# Substitutions at the interface of a minibinder and a UPF0225 protein

The starting design was a 63-residue minibinder that laid its second helix against a largely aromatic surface of UPF0225 protein EKL30_08970, from Pseudomonadota.

Target sequence: MQTKQDLNTCPCGGMIAGSSYAACCRPFIEGLQPAPSAEHLMRSRYTAYVMADVAYVRATWHPSTRPTDLVLESPGAPHAIRWLGLTVHSHTQLTDTQAQVMFTAKYREAGRAHRIKEHSRFVLESGQWFYVDGDVDFNQP

Starting design: MEEVRALLRRKGITEYKIREKENGSYFVLAKEGERRRLYYVSASEPELRPVSHLFAVAQRFFR

In silico complex, binder last:
């Protein structure tokens, strides 16, 4: 049951800092249980992007906004984006079924490090959280 | 391209940058007041779909 990947620090950094992939995002990504909050979902979606898990990204995207032609490059592919980390700045529960998460993600492309910041919106429907959309912020010091 | 501009006009978006991709899809970085939002327009569905920044990076929008 344990693999080397399961013991590594979760790509999202962990709800508890330094948590392993097995203790953090794996149960959600592997479909063992639904993410219990918008933050858990946001972190698991980031990890799914790192792992190029198209099925999870698609399944957790609300149908009203989901792109029809989602393709992700293998992490080992030549010229692949290299994700460098995630910082979650805030998680706000607006109602029982609506929440927002603000985060910064870092990545390397063509030898350069970059940052992206997003205020993402999430909804709870039928016991499952879904990503809906968000506002992007390129103003970085 | 004109179809994408028509979609943006219909939504009332006047400040934007459009990037066309080789497969005929588009990414749009729109400024809507003080907020910035990313939209994707697939080659097969001419509709503005708000998308995450993670998706845009994964699709190499900013290259």
């Amino acid at each position: 049951m344990q693999t080397k990947q399961d013991l590594n620090t979760c790509p999202c950094g962990g709800m508890i800092a330094g948590s392993s992939y097995a203790a953090c995002c794996r149960p959600f990504i592997e479909g063992l249980q639904p993410a219990p909050s918008a933050e858990h979902l946001m972190r698991s979606r980031y990890t799914a992007y790192v792992m190029a898990d198209v099925a999870y990204v698609r399944a957790t995207w609300h149908p009203s906004t989901r792109p029809t032609d989602l393709v992700l490059e293998s992490p080992g592919a030549p010229h692949a984006i290299r994700w460098l980390g995630l910082t979650v700045h805030s998680h706000t529960q607006l109602t029982d079924t609506q929440a927002q998460v603000m985060f910064t993600a870092k990545y390397r492309e063509a030898g350069r490090a970059h940052r992206i910041k997003e205020h993402s919106r999430f909804v709870l429907e039928s016991g499952q959280w879904f990503y809906v959309d968000g506002d992007v912020d390129f103003n970085q010091p | 391209m004109e179809e994408v501009r028509a979609l943006l006009r219909r939504k009332g978006i006047t400040e934007y940058k459009i990037r066309e991709k080789e497969n005929g899809s588009y990414f749009v970085l729109a400024k809507e007041g003080e907020r910035r939002r990313l939209y994707y327009v697939s080659a097969s569905e001419p509709e503005l779909r708000p998308v995450s920044h993670l998706f845009a990076v994964a699709q190499r929008f900013f290259r």

All structures and outcomes described here were computed, and none was confirmed by experiment.

On the binder's helix, Leu54, Phe55 and Val57 settled among target residues including Tyr49, Trp61 and Trp83. The binder's third strand ran alongside target Asp135, Val136 and Phe138, while its tail formed salt bridges with target Glu73 and Glu109. Each variant was made from the best design so far and compared with it.

## 1. R35A + L54R

When R35A + L54R was introduced, the predicted verdict for binding was a large impairment. Binder Arg35 had formed a salt bridge with target Asp135, and Leu54 had nestled among target Tyr46, Tyr49, Trp83 and Phe103. The variant could not be placed reliably. Burying a charge among those rings was a plausible cause, although the salt bridge was removed too.

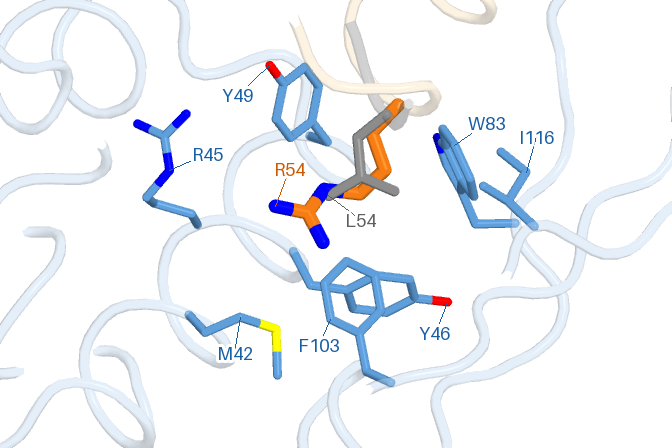
L54R near target Tyr46, Tyr49, Trp83 and Phe103, with the old side chain gray, the new one orange and target residues blue. Each close-up shows one of several predicted models, with close polar atoms joined by dashes; only those that persist from model to model count as bonds in the text.

## 2. F55L + R60F

For the F55L + R60F variant, predicted affinity fell sharply, and its position on the target became uncertain. Binder Phe55 had rested on target Trp61, Pro67 and Leu70, while Arg60 had paired with target Glu73 and hydrogen-bonded to the His79 backbone. Leucine offered less packing surface, and phenylalanine could replace neither polar interaction.

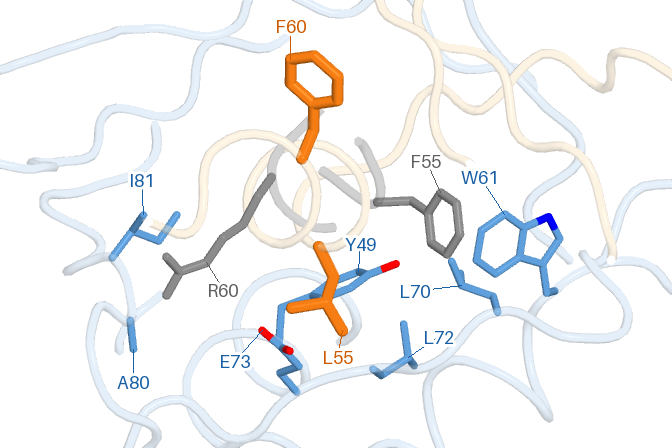
F55L + R60F near target Trp61, Leu70, Glu73 and Ile81.

## 3. P50E + F55L

Taken together, P50E + F55L appeared to disfavor modelled binding. Binder Pro50 had lain against target Thr65 and Asp133, so glutamate may have loosened the loop or repelled the aspartate. The Phe55 ring was again missing, and no dependable arrangement emerged to distinguish these explanations.

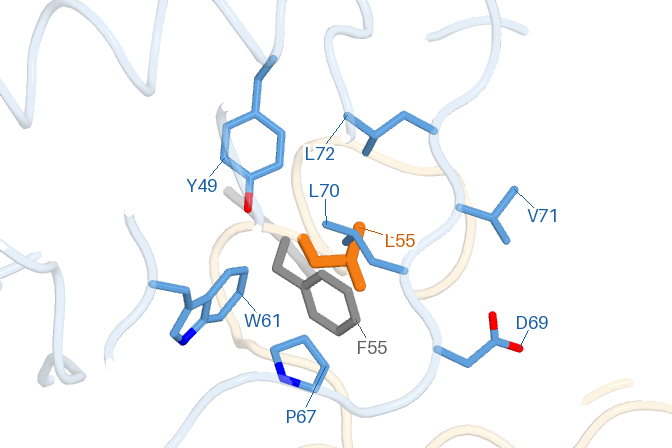
F55L near target Trp61, Pro67 and Leu70.

## 4. R49E + L54Q

With R49E + L54Q, the computed verdict was impaired binding, without a reliable placement. Binder Arg49 had hydrogen-bonded to the backbone of target Arg66, and a glutamate side chain cannot serve as the same donor. Glutamine at 54, although neutral, probably suited the aromatic pocket poorly.

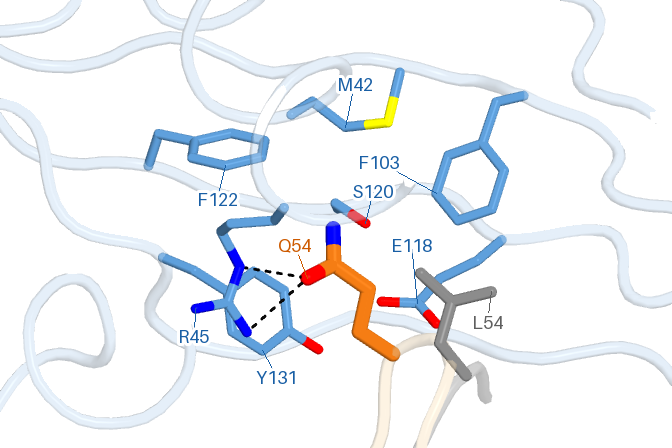
L54Q near target Met42, Phe103, Glu118 and Tyr131.

## 5. L38K + S44N + R63Q

For L38K + S44N + R63Q, expected affinity fell. Binder Leu38 had covered target Val136, Ser44 had grazed target Thr68, and Arg63 had paired with target Glu109. The new complex was too uncertain to interpret, but charging a nonpolar contact and neutralizing a salt bridge could both have contributed.

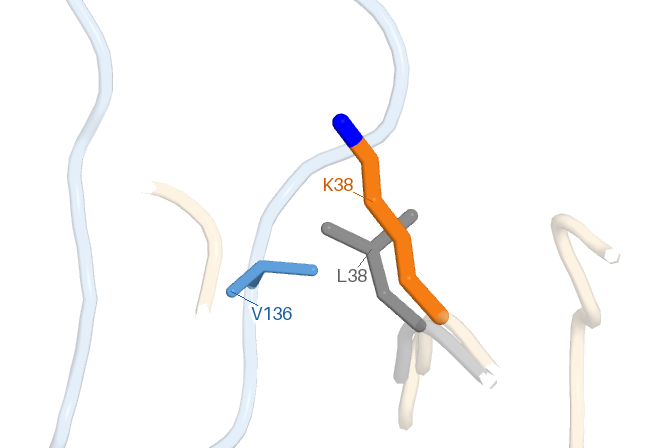
L38K beside target Val136.

## 6. R36D + Y40F

As a pair, R36D + Y40F appeared to weaken predicted binding, leaving no trustworthy arrangement. Binder Arg36 had joined backbones with target Val136 through a hydrogen bond and leaned on target Phe138, while Tyr40 had hydrogen-bonded to target Asp69. The short aspartate probably packed less well, and phenylalanine lacked the hydroxyl.

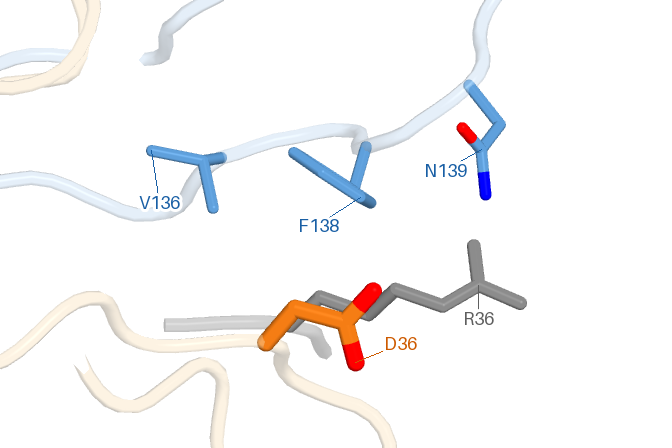
R36D near target Val136, Phe138 and Asn139.

## 7. H53A + F55H

When H53A + F55H was introduced, the predicted verdict was a large improvement in binding. Binder Ala53 gave up histidine's contact with target Val136 but still touched target Ile116 and hydrogen-bonded through its backbone to target Glu118. His55 kept phenylalanine's packing on target Trp61 and Leu70, left Pro67, and added packing and a hydrogen bond with target Tyr49. Nearby, binder Ser52 gained a hydrogen bond to target Glu118.

A polar ring may have suited this spot, or the smaller alanine may have let the helix settle. Both substitutions were carried forward.

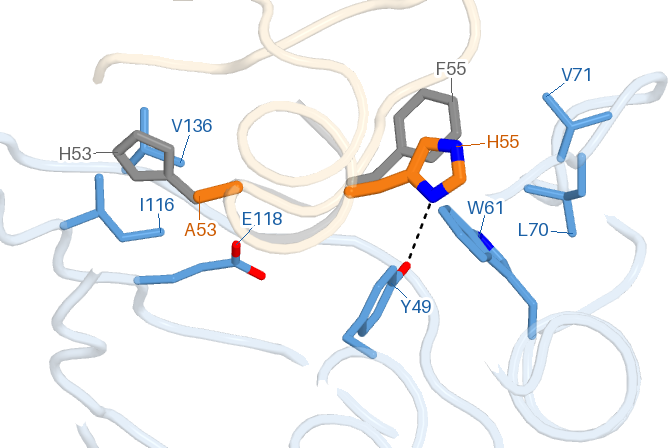
H53A + F55H near target Tyr49, Trp61, Ile116 and Glu118.

## 8. H55M + R60H

For the H55M + R60H variant, predicted affinity rose. Binder Met55 surrendered the hydrogen bond to target Tyr49 but extended its packing to target Leu72, and binder Ser52 switched its hydrogen bond from target Glu118 to that tyrosine. His60 replaced arginine's salt bridge to target Glu73 with hydrogen bonds to target Glu73 and Glu109, and rested on target Ile81.

An imidazole, with a nitrogen on each side, seemed well shaped to bridge these carboxylates, though its contribution was not isolated. This became the best design so far.

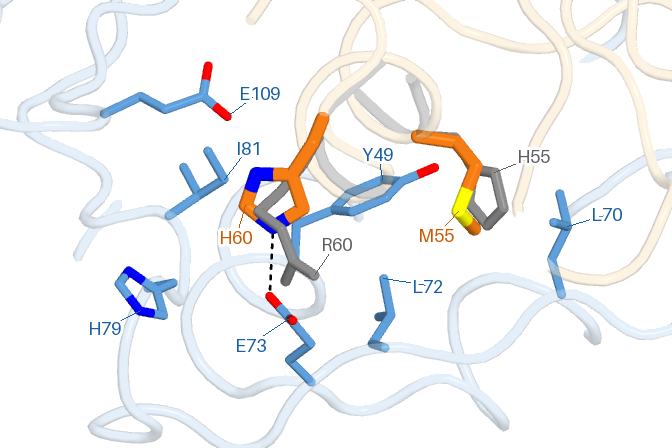
H55M + R60H near target Tyr49, Leu72, Glu73, Ile81 and Glu109.

## 9. V51A + V57F + Q59P

Taken together, V51A + V57F + Q59P appeared to disfavor modelled binding strongly. Binder Ala51 only brushed target Trp61, where valine had packed. Phe57 kept target Ile81 and Trp83 but lost Tyr107 and Ile116, suggesting a poor fit for the larger group. Pro59 met target Glu109 instead of hydrogen-bonding to the target's Val71 backbone, and may have distorted the end of the helix.

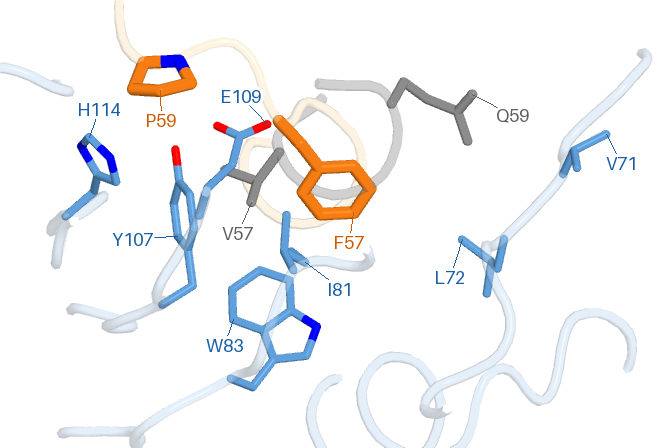
V57F + Q59P near target Val71, Ile81, Trp83 and Glu109.

## 10. L29S + Y40F + S42A

With L29S + Y40F + S42A, the computed verdict for binding was impairment. Binder Ser29 no longer reached target Phe138, Phe40 lost the hydrogen bond to target Asp69 and most of its packing, and Ala42 shed already marginal contacts. New packing between binder Ala58 and target Tyr49 apparently did not compensate.

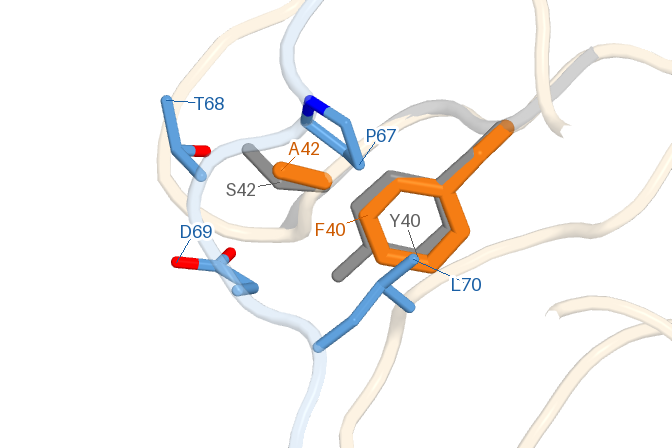
Y40F + S42A near target Pro67, Thr68, Asp69 and Leu70.

## 11. V51T + H60W

For V51T + H60W, expected affinity fell steeply. Binder Thr51 touched target Trp61 more lightly than valine had. Trp60 found no stable partner, abandoning histidine's contacts with target Glu73, Glu109 and Ile81. The bulky indole probably could not reproduce the bridge between the glutamates.

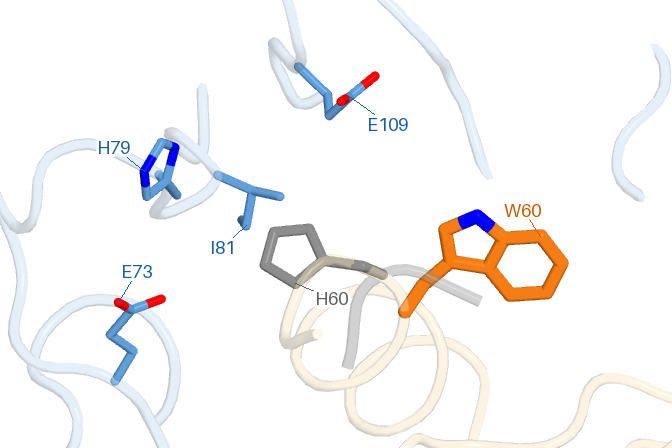
H60W near target Glu73, His79, Ile81 and Glu109.

## 12. R37I + S42F + V57K

In combination, R37I + S42F + V57K appeared highly unfavorable to predicted binding, and the binder had no credible placement. Isoleucine could not keep the salt bridge from binder Arg37 to target Asp135, and Phe42 added bulk at the rim. Lys57 brought a probably costly charge to the hydrophobic site formed by target Ile81, Trp83, Tyr107 and Ile116.

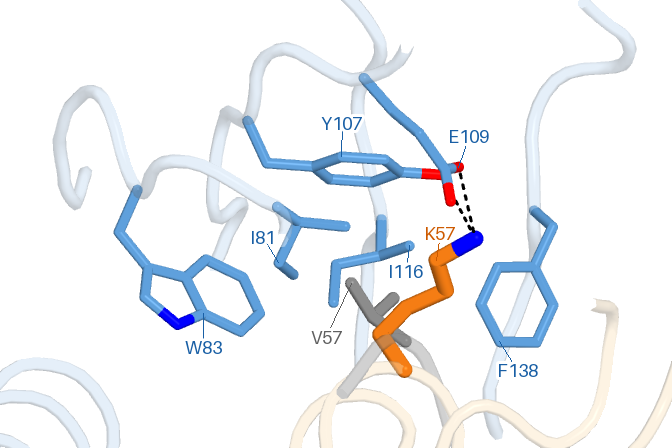
V57K near target Ile81, Trp83, Tyr107 and Ile116.

## 13. R37M + L38K + F62Y

When R37M + L38K + F62Y was introduced, binding was predicted to be greatly impaired. Binder Met37 removed a positive charge near target Arg121 but also the salt bridge to target Asp135. Lys38 contacted target Phe138 instead of Val136, and Tyr62 kept target Phe138 while losing Ile116. Any of these losses could have mattered.

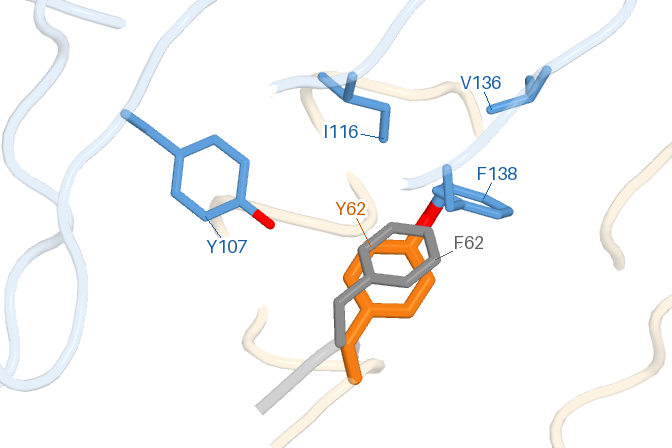
F62Y near target Tyr107, Ile116, Val136 and Phe138.

## 14. R36Q + R49Y + A58G

For R36Q + R49Y + A58G, computed affinity fell. Binder Gln36 preserved the backbone pairing with target Val136 but left Phe138. Tyrosine at binder position 49 exchanged a hydrogen bond to the target's Ser64 backbone for packing on target Arg66 and Pro67. Binder Ala58 had made only glancing contacts, so any cost of glycine may have come from a less stable helix.

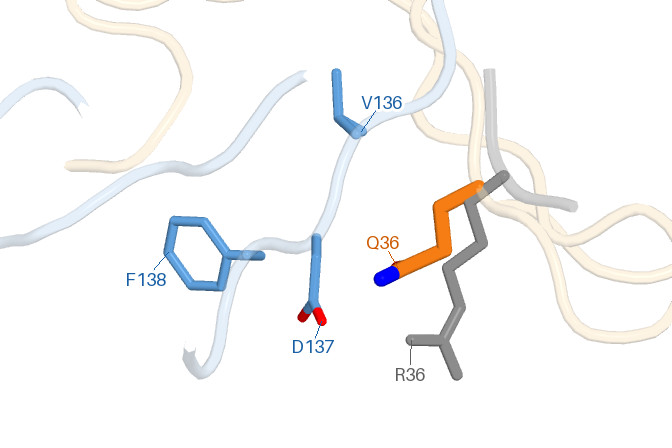
R36Q near target Val136, Asp137 and Phe138.

## 15. H60V + F62L

Taken together, H60V + F62L appeared to disfavor modelled binding severely. Neither new residue held a lasting contact. Valine could not make the hydrogen bonds from binder His60 to the target glutamates, and leucine was perhaps too small to span target Ile116 and Phe138 as binder Phe62 had.

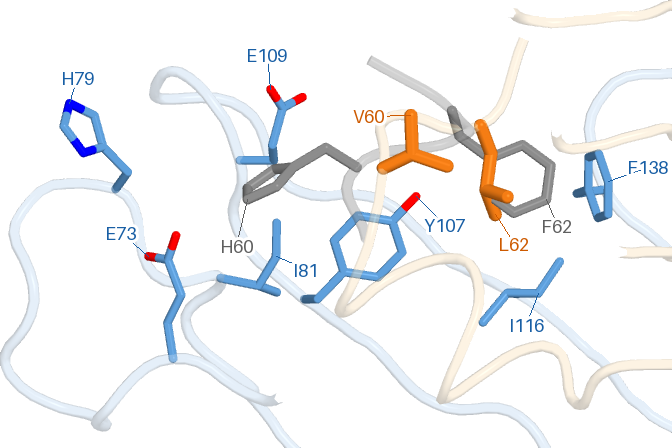
H60V + F62L near target Glu73, Glu109, Ile116 and Phe138.

## 16. Q59F + R63H

With Q59F + R63H, the predicted verdict was weaker binding. Binder Phe59 lay against target Leu70 and Val71 but lacked glutamine's hydrogen bond to the latter's backbone. His63 kept target Glu109 and added target Tyr107 and His114, hydrogen-bonding to the latter. These gains may have been outweighed by the lost bond and by binder Met55 and Val57 parting from target Leu72 and Ile116, respectively.

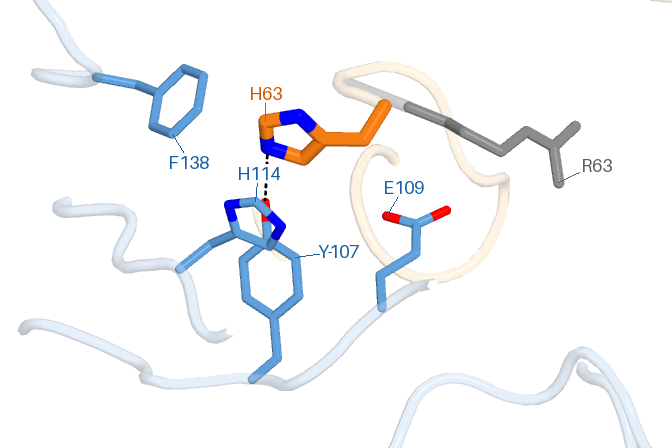
R63H near target Tyr107, Glu109 and His114.

## 17. L29I + V57L + H60F

For L29I + V57L + H60F, expected affinity dropped sharply. Binder Ile29 and Leu57 retained their predecessors' partners, whereas Phe60 disengaged from target Glu73, Glu109 and Ile81. Binder Phe62 also came away from target Ile116. The contacts pointed toward the loss of His60, without excluding a cost from the other substitutions.

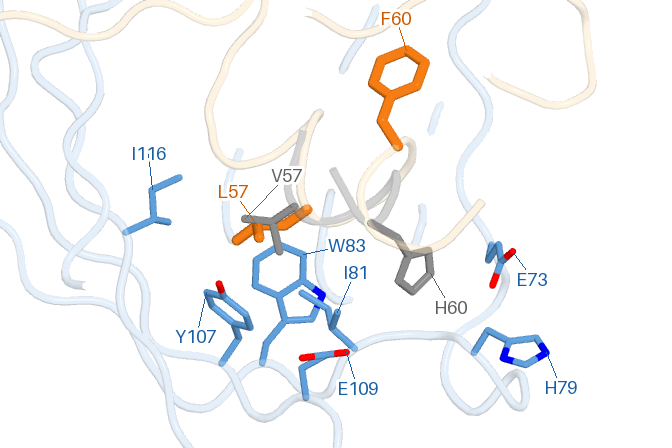
V57L + H60F near target Glu73, Ile81, Trp83 and Glu109.

## 18. V51T + M55H + Q59N

In combination, V51T + M55H + Q59N appeared to favor predicted binding. Binder His55 kept target Tyr49, Trp61 and Leu70 and traded Leu72 for Pro67, without regaining its earlier hydrogen bond. The shorter Asn59 left target Leu70 but still bonded to the Val71 backbone, while Thr51 only skimmed target Trp61. Binder Tyr40 shifted from target Leu70 to Pro67 and gained a hydrogen bond to the target's Asp69 backbone.

A better fit along that target loop was plausible, although the contacts gave no decisive explanation. All three substitutions were carried forward.

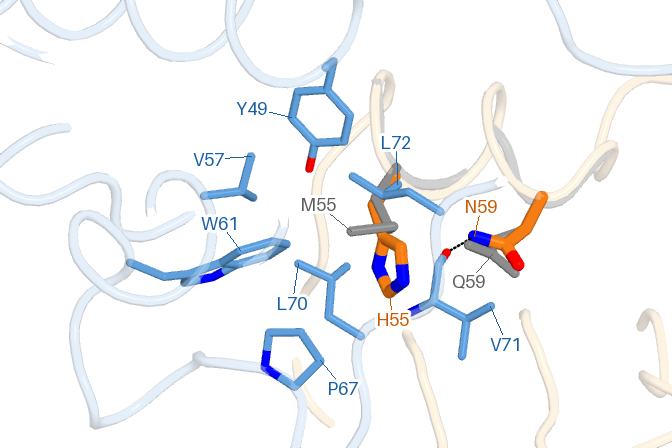
M55H + Q59N near target Tyr49, Trp61, Pro67 and Val71.

## 19. N23D + L29M

When N23D + L29M was introduced, the computed verdict for binding was essentially no change. Binder Asp23 placed a like charge near target Asp69, Met29 lost leucine's packing on target Phe138, and Tyr40 lost its bond to the target's Asp69 backbone. The contacts did not explain why this was tolerated, and the variant was not retained.

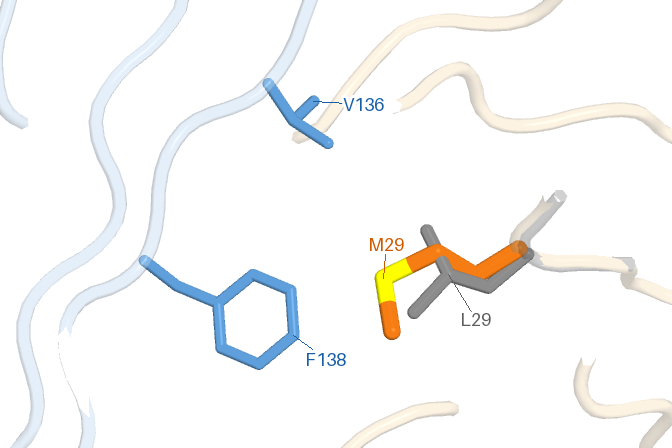
L29M near target Val136 and Phe138.

## The best design and what the target wants

Variant 18 was the best overall, with a confidently modelled interface and far better predicted binding than the starting design. Its net substitutions were V51T + H53A + F55H + Q59N + R60H.

Final design: MEEVRALLRRKGITEYKIREKENGSYFVLAKEGERRRLYYVSASEPELRPTSALHAVANHFFR

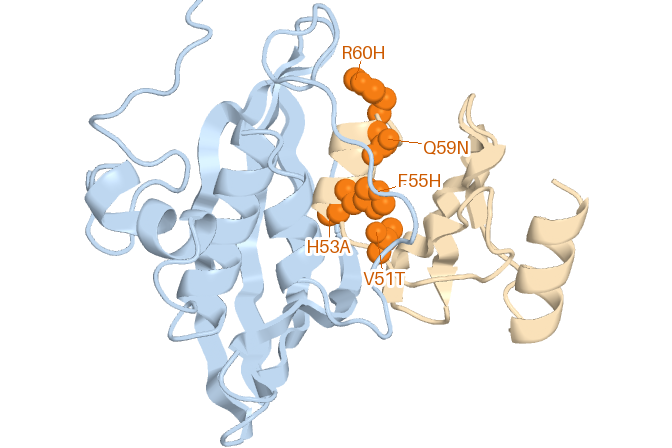
The whole final complex, with the target pale blue, the binder pale orange and side chains that differ from the start as orange spheres.

Because every variant combined substitutions, preferences at single positions remain inferences. At the core, the predictions favored aliphatic side chains: binder Leu54 among target Tyr46, Tyr49, Trp83 and Phe103, and a compact Val57 against target Ile81, Trp83, Tyr107 and Ile116. Alanine sufficed at binder position 53, and both histidine and methionine at 55 appeared in improved designs.

Around that core, they favored an amide at binder position 59 for the target's Val71 backbone, His60 between target Glu73 and Glu109, and Phe62 across target Ile116 and Phe138. Along the binder's strand, the best designs kept Arg35 and Arg37 beside target Asp135, Arg36 and Leu38 on target Val136, and Tyr40 hydrogen-bonded to target Asp69.

The predictions argued against polar or charged side chains at binder position 54, larger or charged ones at 57, leucine at 55, lysine at 38 and phenylalanine at 40. They also disfavored hydrophobic replacements at 59 and especially at 60, where every such variant fared far worse.